Side-chain changes in a nanobody against a pyrin domain-containing protein

The target was a pyrin domain-containing protein from Osteoglossiformes, or possibly one domain of it.

Target sequence: MPKTVKDCLIDTFDDLDDVEFKKFKSKLVDRKEEPRIRKGTVQNADKLDLIDKLVSTFTEKDAGQVTVDILRSANFTQEANDLQKNLENVSMSFGLTGQSRPTYGPSAGCSTSMVNEKHFLDEHRTALIERVNNVNSILDRLLDKHILNSVSYSDISTLPNDQSKMRTLYNGPLKSCGNRGKDELFSILQDLQPYLMAELMNNKGDI

Starting nanobody (VHH) sequence: DVQLQASGGGSVQAGGSLRLSCVASQNISSFLAMGWYRQVPGSQRERVALINILMILYAGSVEGRFTISRDNAKNSIYLQMNNLKPEDSAVYYCRAVSPYSYWGQGTQVTVSS

Co-folded model of the target and the binder:
């Protein structure tokens, strides 16, 4: 299996001795930005427990960078630099940085390291499934534009909640419809859900 | 599809100012967002400023010193950079989202001590 963010964190904490690990935990608790980790939840945590807490609190996407920042604040500069480099390799492997291009870019003449630009709907799939509401209005417009056929419209519109409707839309018709269908859904969401669409842009690259 | 042309970079002494421009090949009024990002060799690209229909956001390190603006008639965004510091030295890229991310080729900013 390819390395994960969690694997990188395990390797990094294996290099810390007990004194360094305690200093890291102290800096982590001193962190003022939300989400915060309370002293009581980590004071007796071993390295694996702390890694699990970091990932659960900050998500796998952000846990790596938070760890880099804390290592630097604790003056573990070499460890922070090593982790940063390893996280860049994980990001390239998994495509986790859809909003930013890899720092190292593709090679000159580049045939093997090309960064694929993701469609906004693909980059934000999970958030859109969880947060888009009133999905039947969206389905009506997709039917009118002939992006959905009447069978798919009927099957999706009768699902019990908006999350199920969005997930089914993503896994079926949206997956098969090509860029035209995705572009049309993007336009519909900008019209019906402009605040959500703008808010999703605000969440990227923070912290 | 969308092409972005960034310009306005250069060399300046610390405390100086520069203004970056980014011109889009098509009407920007319908874009979800536009913004400025920067990258130093060996680091990840970071967001400097973002503008969309609801708000303007800045990185904490540039707030109060940098101002993003938008001119729909010229299909352009700008970044006014004041009180520049050596740590602001980077390649600056403009970005547009509609619906893919489109990036300009970047413009180098170098701030001397």
């Amino acid at each position: 299996m390819p390395k994960t963010v969690k694997d990188c964190l395990i390797d990094t904490f294996d290099d810390l001795d007990d004194v360094e690990f305690k200093k890291f935990k102290s800096k982590l608790v001193d962190r003022k930005e939300e989400p915060r980790i309370r002293k009581g939840t980590v004071q007796n945590a071993d390295k694996l427990d702390l890694i699990d807490k970091l990932v659960s609190t900050f998500t796998e996407k952000d846990a790596g960078q938070v760890t880099v920042d804390i290592l630097r604040s604790a003056n573990f500069t070499q460890e922070a630099n090593d982790l940063q480099k390893n996280l860049e390799n994980v990001s390239m492997s998994f495509g986790l940085t859809g909003q930013s291009r890899p720092t190292y870019g593709p090679s000159a003449g580049c045939s093997t390291s090309m960064v694929n630009e993701k469609h906004f709907l693909d980059e934000h799939r999970t958030a859109l499934i969880e947060r888009v509401n009133n999905v039947n209005s969206i389905l009506d417009r997709l039917l009118d534009k002939h992006i959905l056929n009447s069978v798919s419209y009927s099957d999706i519109s009768t699902l019990p909640n908006d999350q199920s409707k969005m997930r089914t839309l993503y896994n079926g018709p949206l997956k098969s419809c090509g860029n035209r269908g995705k572009d049309e859904l993007f336009s519909i969401l900008q019209d019906l859900q402009p605040y959500l669409m703008a808010e999703l842009m605000n969440n990227k690259g923070d912290i | 599809d969308v092409q972005l042309q960034a310009s306005g970079g250069g060399s300046v002494q610390a405390g100086g100012s520069l203004r970056l421009s980014c011109v889009a090949s098509q009407n920007i009024s319908s874009f979800l967002a536009m913004g400025w990002y920067r990258q130093v060799p060996g680091s990840q690209r970071e967001r400097v400023a973002l503008i969309n229909i609801l708000m303007i956001l800045y990185a904490g390190s540039v707030e109060g010193r940098f101002t993003i603006s938008r001119d729909n008639a010229k299909n352009s965004i700008y970044l006014q950079m004041n009180n520049l510091k050596p740590e602001d030295s980077a390649v600056y890229y403009c970005r547009a989202v509609s619906p893919y991310s489109y990036w300009g080729q970047g413009t180098q900013v170098t701030v001397s001590s």

Every verdict on binding came from a predicted interface, with structures and outcomes alike computed rather than measured.

Step 1. Tyr100→Thr changed a CDR3 residue of the binder that lay against target Lys118 and His119 and hydrogen-bonded to target Asn179. Predicted affinity was far lower, and the starting design remained the incumbent, the best design so far. The variant could not be placed reliably on the target. Threonine keeps a hydroxyl, but was probably too short to cover the surface that the ring had occupied.

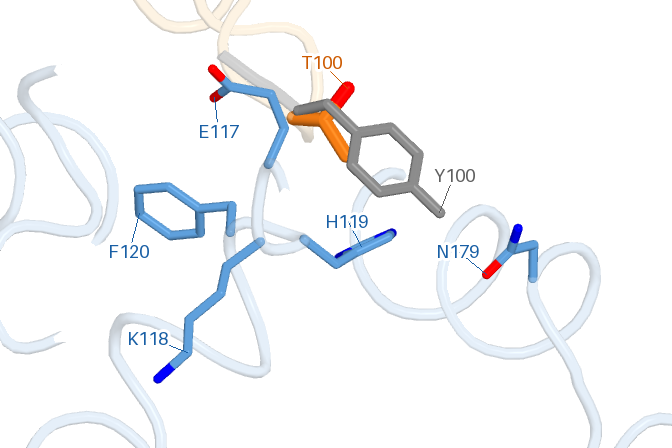
Binder Tyr100→Thr is laid onto the earlier pose near target Lys118, His119 and Asn179, with the old side chain gray, the new one orange and target residues blue. Here and below, any dashes link polar atoms that lie close in one sampled model; the text counts only contacts that most of the models share.

Step 2. Ser30→Arg replaced a CDR1 serine that only grazed target Gln190. The calculation favored the mutation, and Arg30 was carried forward. The arginine made no more than the same glancing contact, although the binder shifted on the target. Its own contacts did not explain the gain.

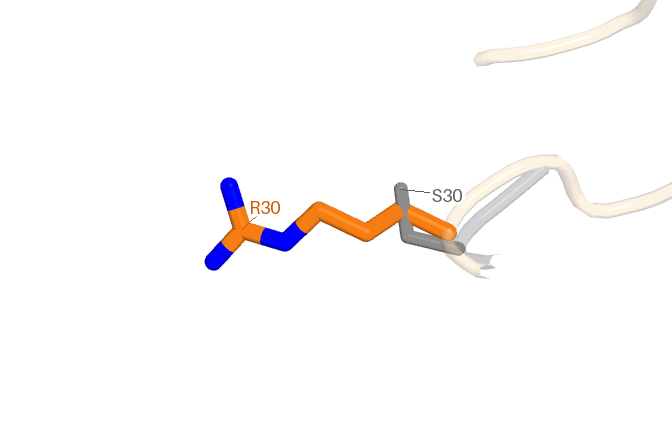
Binder Ser30→Arg is shown with the old binder laid onto the new pose and no target residue close enough to draw.

Step 3. Leu54→Ile altered a CDR2 residue resting on target Tyr195, Ala198 and Glu199. Predicted affinity was essentially unchanged, so the incumbent kept leucine. Isoleucine met the same three residues in a shifted pose, suggesting that this patch accepted either branching pattern in a nonpolar side chain of this size.

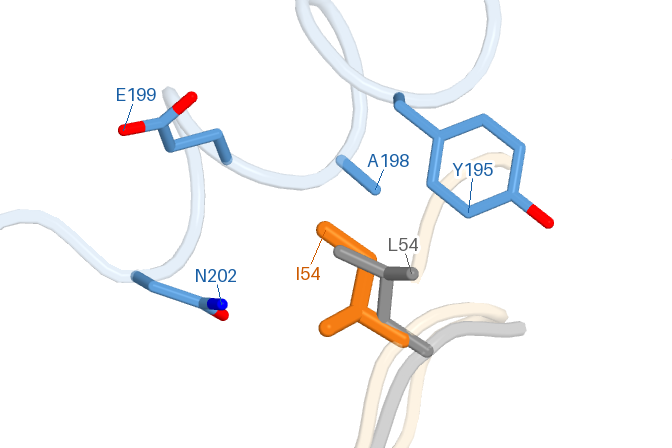
Binder Leu54→Ile is shown near target Tyr195, Ala198 and Glu199, with the old binder laid onto the new pose.

Step 4. Leu57→Phe + Val97→Ser changed a CDR2 leucine touching target Asn202 and a CDR3 valine touching target Met201. The pair was strongly disfavored by the calculation and was dropped. No dependable model of the complex emerged. Serine may have removed nonpolar cover from the methionine, or phenylalanine may have crowded its neighbors, but the two effects could not be separated.

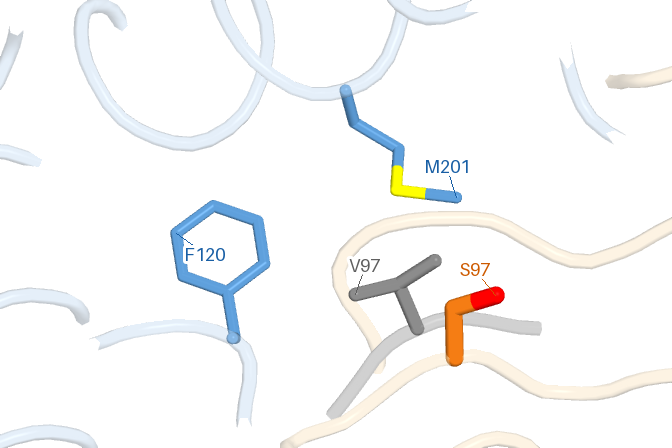
Binder Val97→Ser is shown with target Phe120 and Met201.

Step 5. Met55→Thr + Tyr100→Asn replaced a CDR2 methionine next to target Asn202 and the CDR3 tyrosine, which now spanned target Glu117, Lys118 and His119 while bonding to Asn179. Predicted affinity fell far below that of the incumbent, which stood. The variant's position was too uncertain to assign contacts. Loss of the ring would fit step 1, although shortening the methionine could also have contributed.

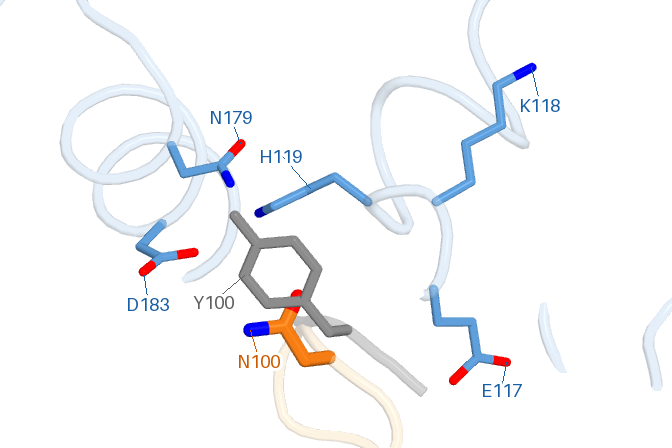
Binder Tyr100→Asn is shown with target Glu117, Lys118, His119 and Asn179.

Step 6. Asn52→Tyr changed a CDR2 asparagine that sat against target Ala198 and hydrogen-bonded to target Asn202. The calculation disfavored it heavily, and asparagine stayed. No convincing binding arrangement was found. A bulky ring probably could not fit so close to the target helix or reproduce the short amide's hydrogen bond.

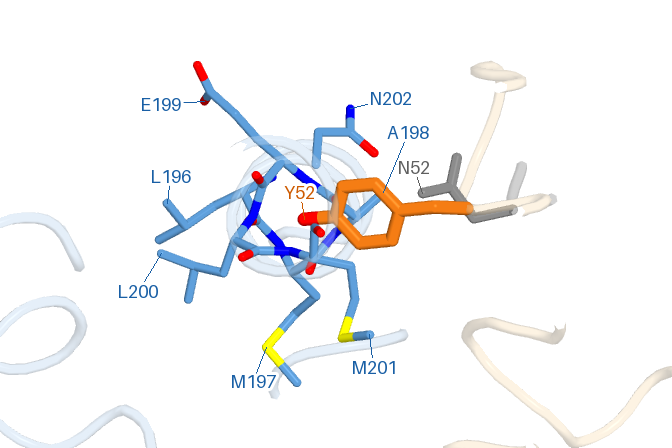
Binder Asn52→Tyr is laid onto the earlier pose beside target residues Leu196 through Asn202.

Step 7. Asn52→Pro replaced the same asparagine, the partner of target Ala198 and Asn202, with a compact cyclic residue. Predicted affinity was much lower, and the incumbent was retained. Once more the complex could not be modelled with confidence. Proline may have distorted CDR2, but the simplest inference covering both replacements was that the asparagine's hydrogen bonding mattered.

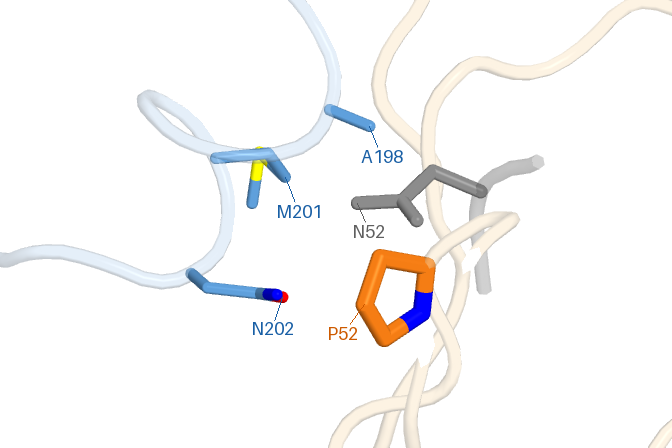
Binder Asn52→Pro is shown with target Ala198, Met201 and Asn202.

Step 8. Leu32→Phe + Tyr100→Thr changed a CDR1 leucine nestled among target Phe120, Phe186, Met197 and Met201, along with the tyrosine that contacted target Glu117 through His119 and Asn179. The calculation strongly disfavored the combination, and neither mutation was kept. There was no trustworthy pose to inspect. Because Thr100 alone had caused a large loss, the result said little about phenylalanine at binder position 32.

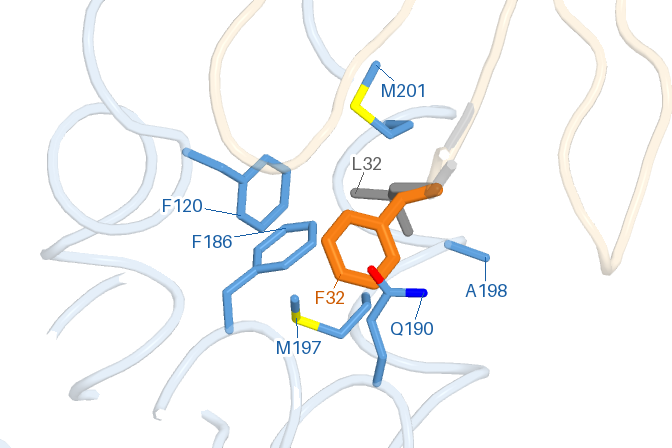
Binder Leu32→Phe is laid onto the earlier pose among target Phe120, Phe186, Met197 and Met201.

Step 9. Ser98→Gly removed a CDR3 side chain at a position in marginal contact with target Phe186. Predicted affinity was higher, and Gly98 joined Arg30 in the incumbent. Glycine itself only brushed target Phe120 and Phe186, but the pose shifted. Binder Arg95 gained a salt bridge to target Asp206, binder Val97 reached target Phe120, and binder Pro99 met target Asp183, while binder Leu32 lost contact with target Phe186. Glycine's small size and backbone freedom may have let the loop settle so that its neighbors fitted better.

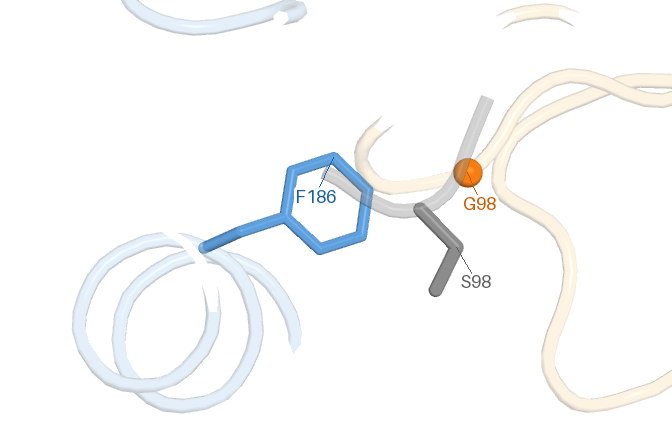
Binder Ser98→Gly is shown with target Phe186.

Step 10. Arg95→Lys + Ser101→Asn changed two CDR3 residues, the arginine paired with target Asp206 and a serine just within reach of target Glu117. Predicted affinity was lower, so the incumbent stood. Asn101 lay against target Glu117 and hydrogen-bonded to it through both backbone and side chain, but Lys95 made no salt bridge and merely skimmed target Ile207. In the shifted pose, binder Arg47, Asn52 and Met55 also each lost a contact. Lysine keeps the charge but lacks arginine's reach and forked end, a plausible cause that this pair did not isolate.

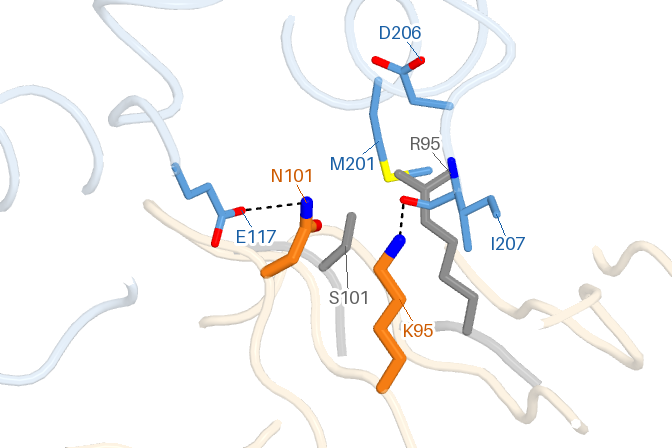
Binder Arg95→Lys + Ser101→Asn is shown with target Glu117, Met201, Asp206 and Ile207.

Step 11. Leu32→Ile + Ser101→Asn changed the CDR1 leucine, then touching target Phe120, Met197, Ala198 and Met201, and the serine near target Glu117. The pair was favored by the calculation, and both mutations entered the incumbent. Ile32 kept all four contacts and added target Phe186, while Asn101 again formed its hydrogen bonds to target Glu117. As the pose moved, the backbone of binder Phe31 bonded to target Gln190, and the binder's framework Arg47 settled against target Ile207 and bonded to its backbone. Binder Tyr37 left Ile207, and bonds to the backbones of target Ala198 and Met201 were lost. A better nonpolar fit and the added polar bonds could each have helped, so neither mutation could be credited alone.

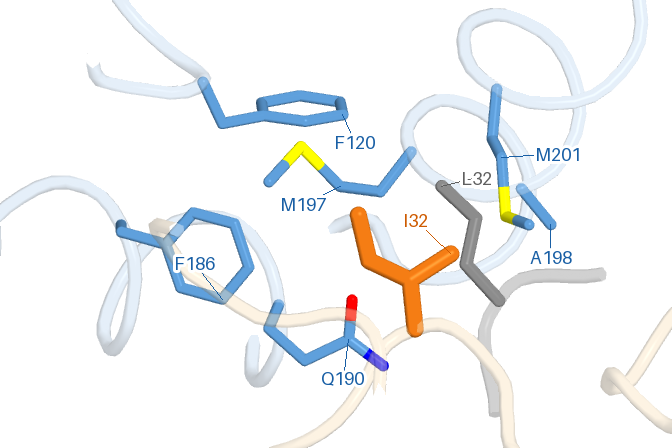
Binder Leu32→Ile is shown among target Phe120, Phe186, Met197, Ala198 and Met201.

Step 12. Tyr100→Phe removed the hydroxyl from the CDR3 tyrosine that lay along target Glu117, Lys118 and His119 and bonded to Asn179. The calculation showed no clear preference, and tyrosine was retained. In a shifted pose, phenylalanine touched all four residues without the hydrogen bond. Set beside the threonine and asparagine variants, this suggested that the ring mattered more than the polar group.

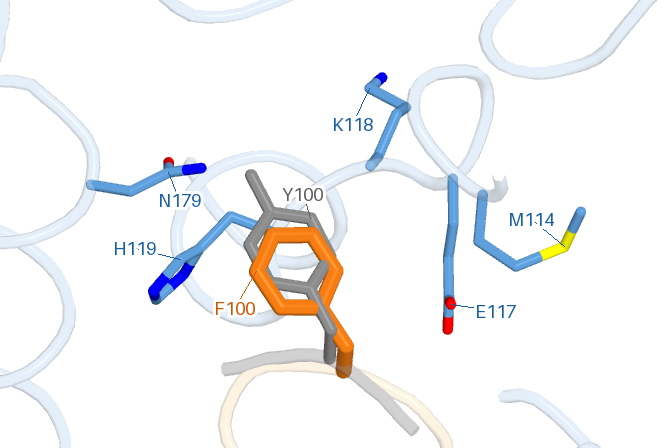
Binder Tyr100→Phe is shown with target Glu117, Lys118, His119 and Asn179.

Step 13. Ser29→Lys lengthened a CDR1 residue that made only slight contact with target Gln190. Predicted affinity stayed about level, and the mutation was not adopted. Lys29 hydrogen-bonded to Gln190 through its own backbone, so the charged side chain probably had little to contribute.

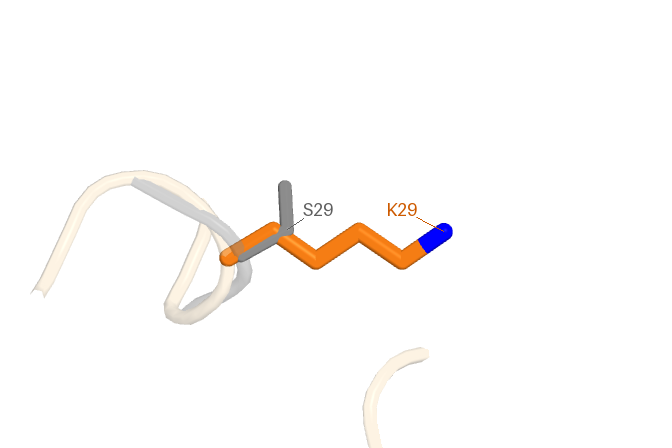
Binder Ser29→Lys is shown with no target residue near enough to draw.

Step 14. Ile32→Leu + Leu54→Val restored the original CDR1 residue amid target Phe120, Phe186, Met197, Ala198 and Met201, and shortened the CDR2 leucine covering target Tyr195, Ala198 and Glu199. The variant had far lower predicted affinity and was set aside. Leu32 exchanged target Ala198 for Gln190, and Val54 reached only Tyr195. The pose shifted, bringing binder Asn101 against target Glu117 but breaking the links from binder Phe31 to target Gln190 and from binder Arg47 to target Ile207. Both mutated positions had withdrawn from Ala198, which may have loosened the fit along that helix, though their shares of the loss were unknown.

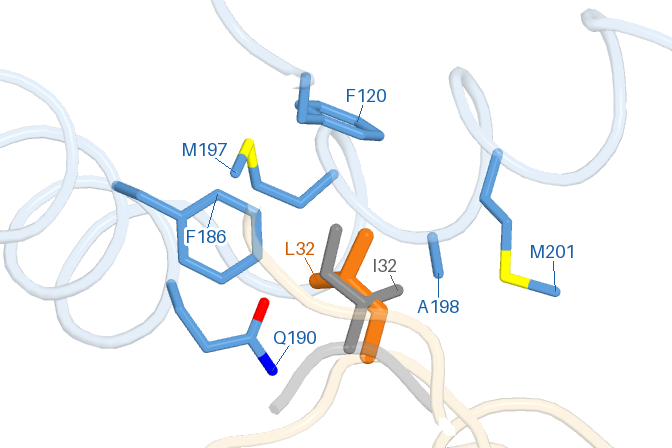
Binder Ile32→Leu is shown with target Phe120, Phe186, Gln190, Met197, Ala198 and Met201.

Step 15. Leu54→Asp + Pro99→Arg replaced the leucine over target Tyr195, Ala198 and Glu199, and a CDR3 proline that contacted target His119, Asp183 and Phe186 and shared a main-chain hydrogen bond with target Phe120. The calculation disfavored the pair by a wide margin, leaving the incumbent in place. Arg99 preserved those contacts and added a salt bridge to target Asp183. Asp54 still touched target Tyr195 and bonded to Asn202, but lay near the negative charge of Glu199. In the shifted pose, binder Leu57 and Val97 gained contacts while Phe31, Ile32 and Arg47 lost some. Charge repulsion, the loss of proline's rigidity, or both may have outweighed the new bonds.

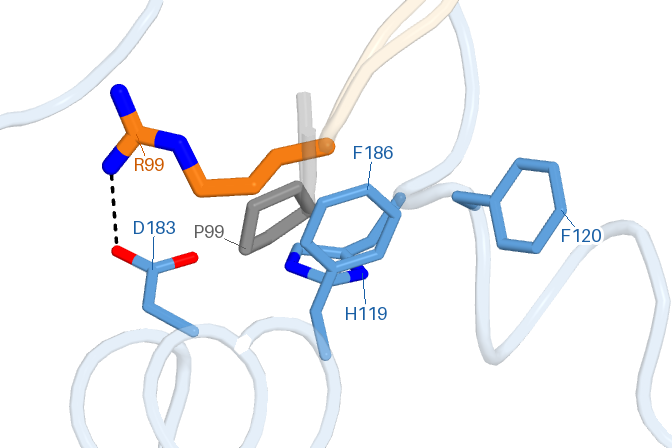
Binder Pro99→Arg is shown with target His119, Phe120, Asp183 and Phe186.

Step 16. Leu54→Trp put a large aromatic residue where the CDR2 leucine met target Tyr195, Ala198 and Glu199. Predicted affinity was lower, and leucine stayed. Tryptophan contacted target Tyr195 and Ala198 and hydrogen-bonded to the backbone of Tyr195, but no longer touched Glu199. The flat, rigid indole probably matched this helix surface less well than leucine or isoleucine.

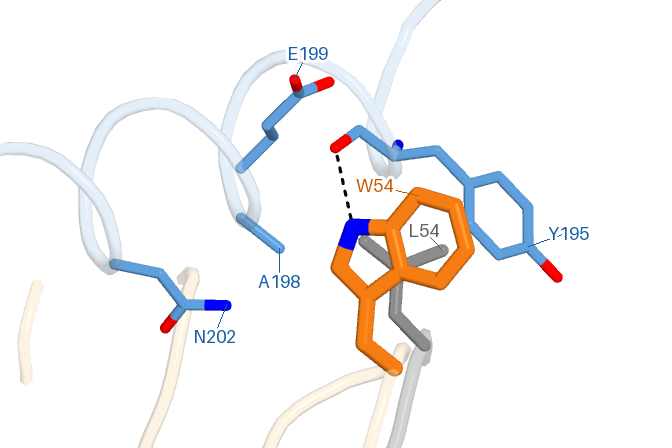
Binder Leu54→Trp is shown with target Tyr195, Ala198, Glu199 and Asn202.

The best design overall was the incumbent from step 11, carrying Ser30→Arg + Leu32→Ile + Ser98→Gly + Ser101→Asn. Its predicted affinity was far higher than that of the starting nanobody, and its interface was modelled with confidence.

Final sequence: DVQLQASGGGSVQAGGSLRLSCVASQNISRFIAMGWYRQVPGSQRERVALINILMILYAGSVEGRFTISRDNAKNSIYLQMNNLKPEDSAVYYCRAVGPYNYWGQGTQVTVSS

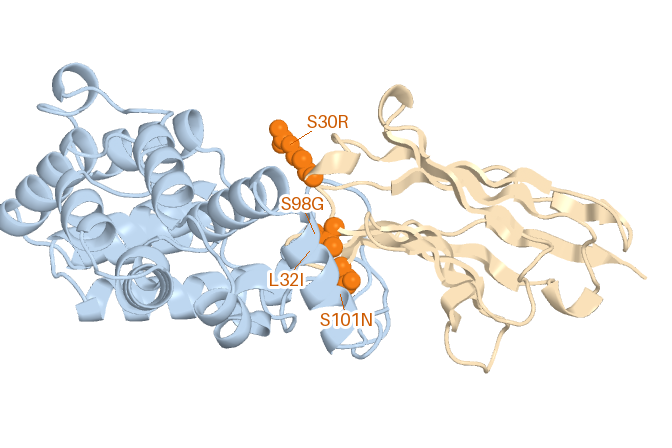
The whole final complex is shown with the target pale blue, the binder pale orange and the side chains that differ from the start as orange spheres.

Against this target, the predictions favored a nonpolar center with polar bonds around it. Binder Ile32 fitted among target Phe120, Phe186, Met197, Ala198 and Met201, and binder Ala33, Leu50 and Val97 helped to cover Met201. Binder position 54 did best with leucine or isoleucine over target Tyr195, Ala198 and Glu199. Position 100 called for an aromatic ring, either tyrosine or phenylalanine, along target Glu117 through His119. Beside that ring, the preferred CDR3 had glycine at 98 and proline at 99, whose backbone bonded to target Phe120.

The favored polar pairings were binder Asn52 with target Asn202, binder Arg95 with target Asp206, binder Asn101 with target Glu117, and binder Arg47 with the backbone of target Ile207. Of these four positions, only 52 was mutated on its own. Arginine was also favored at binder position 30, without an evident contact to explain it.

The predictions argued against removing the ring at binder position 100, placing tyrosine or proline at 52, and placing tryptophan at 54. Valine or aspartate at 54, lysine at 95, serine at 97 and arginine at 99 appeared only in disfavored pairs, so the case against each was less certain. An added hydrogen bond or salt bridge did not ensure higher predicted affinity when other parts of the fit were lost.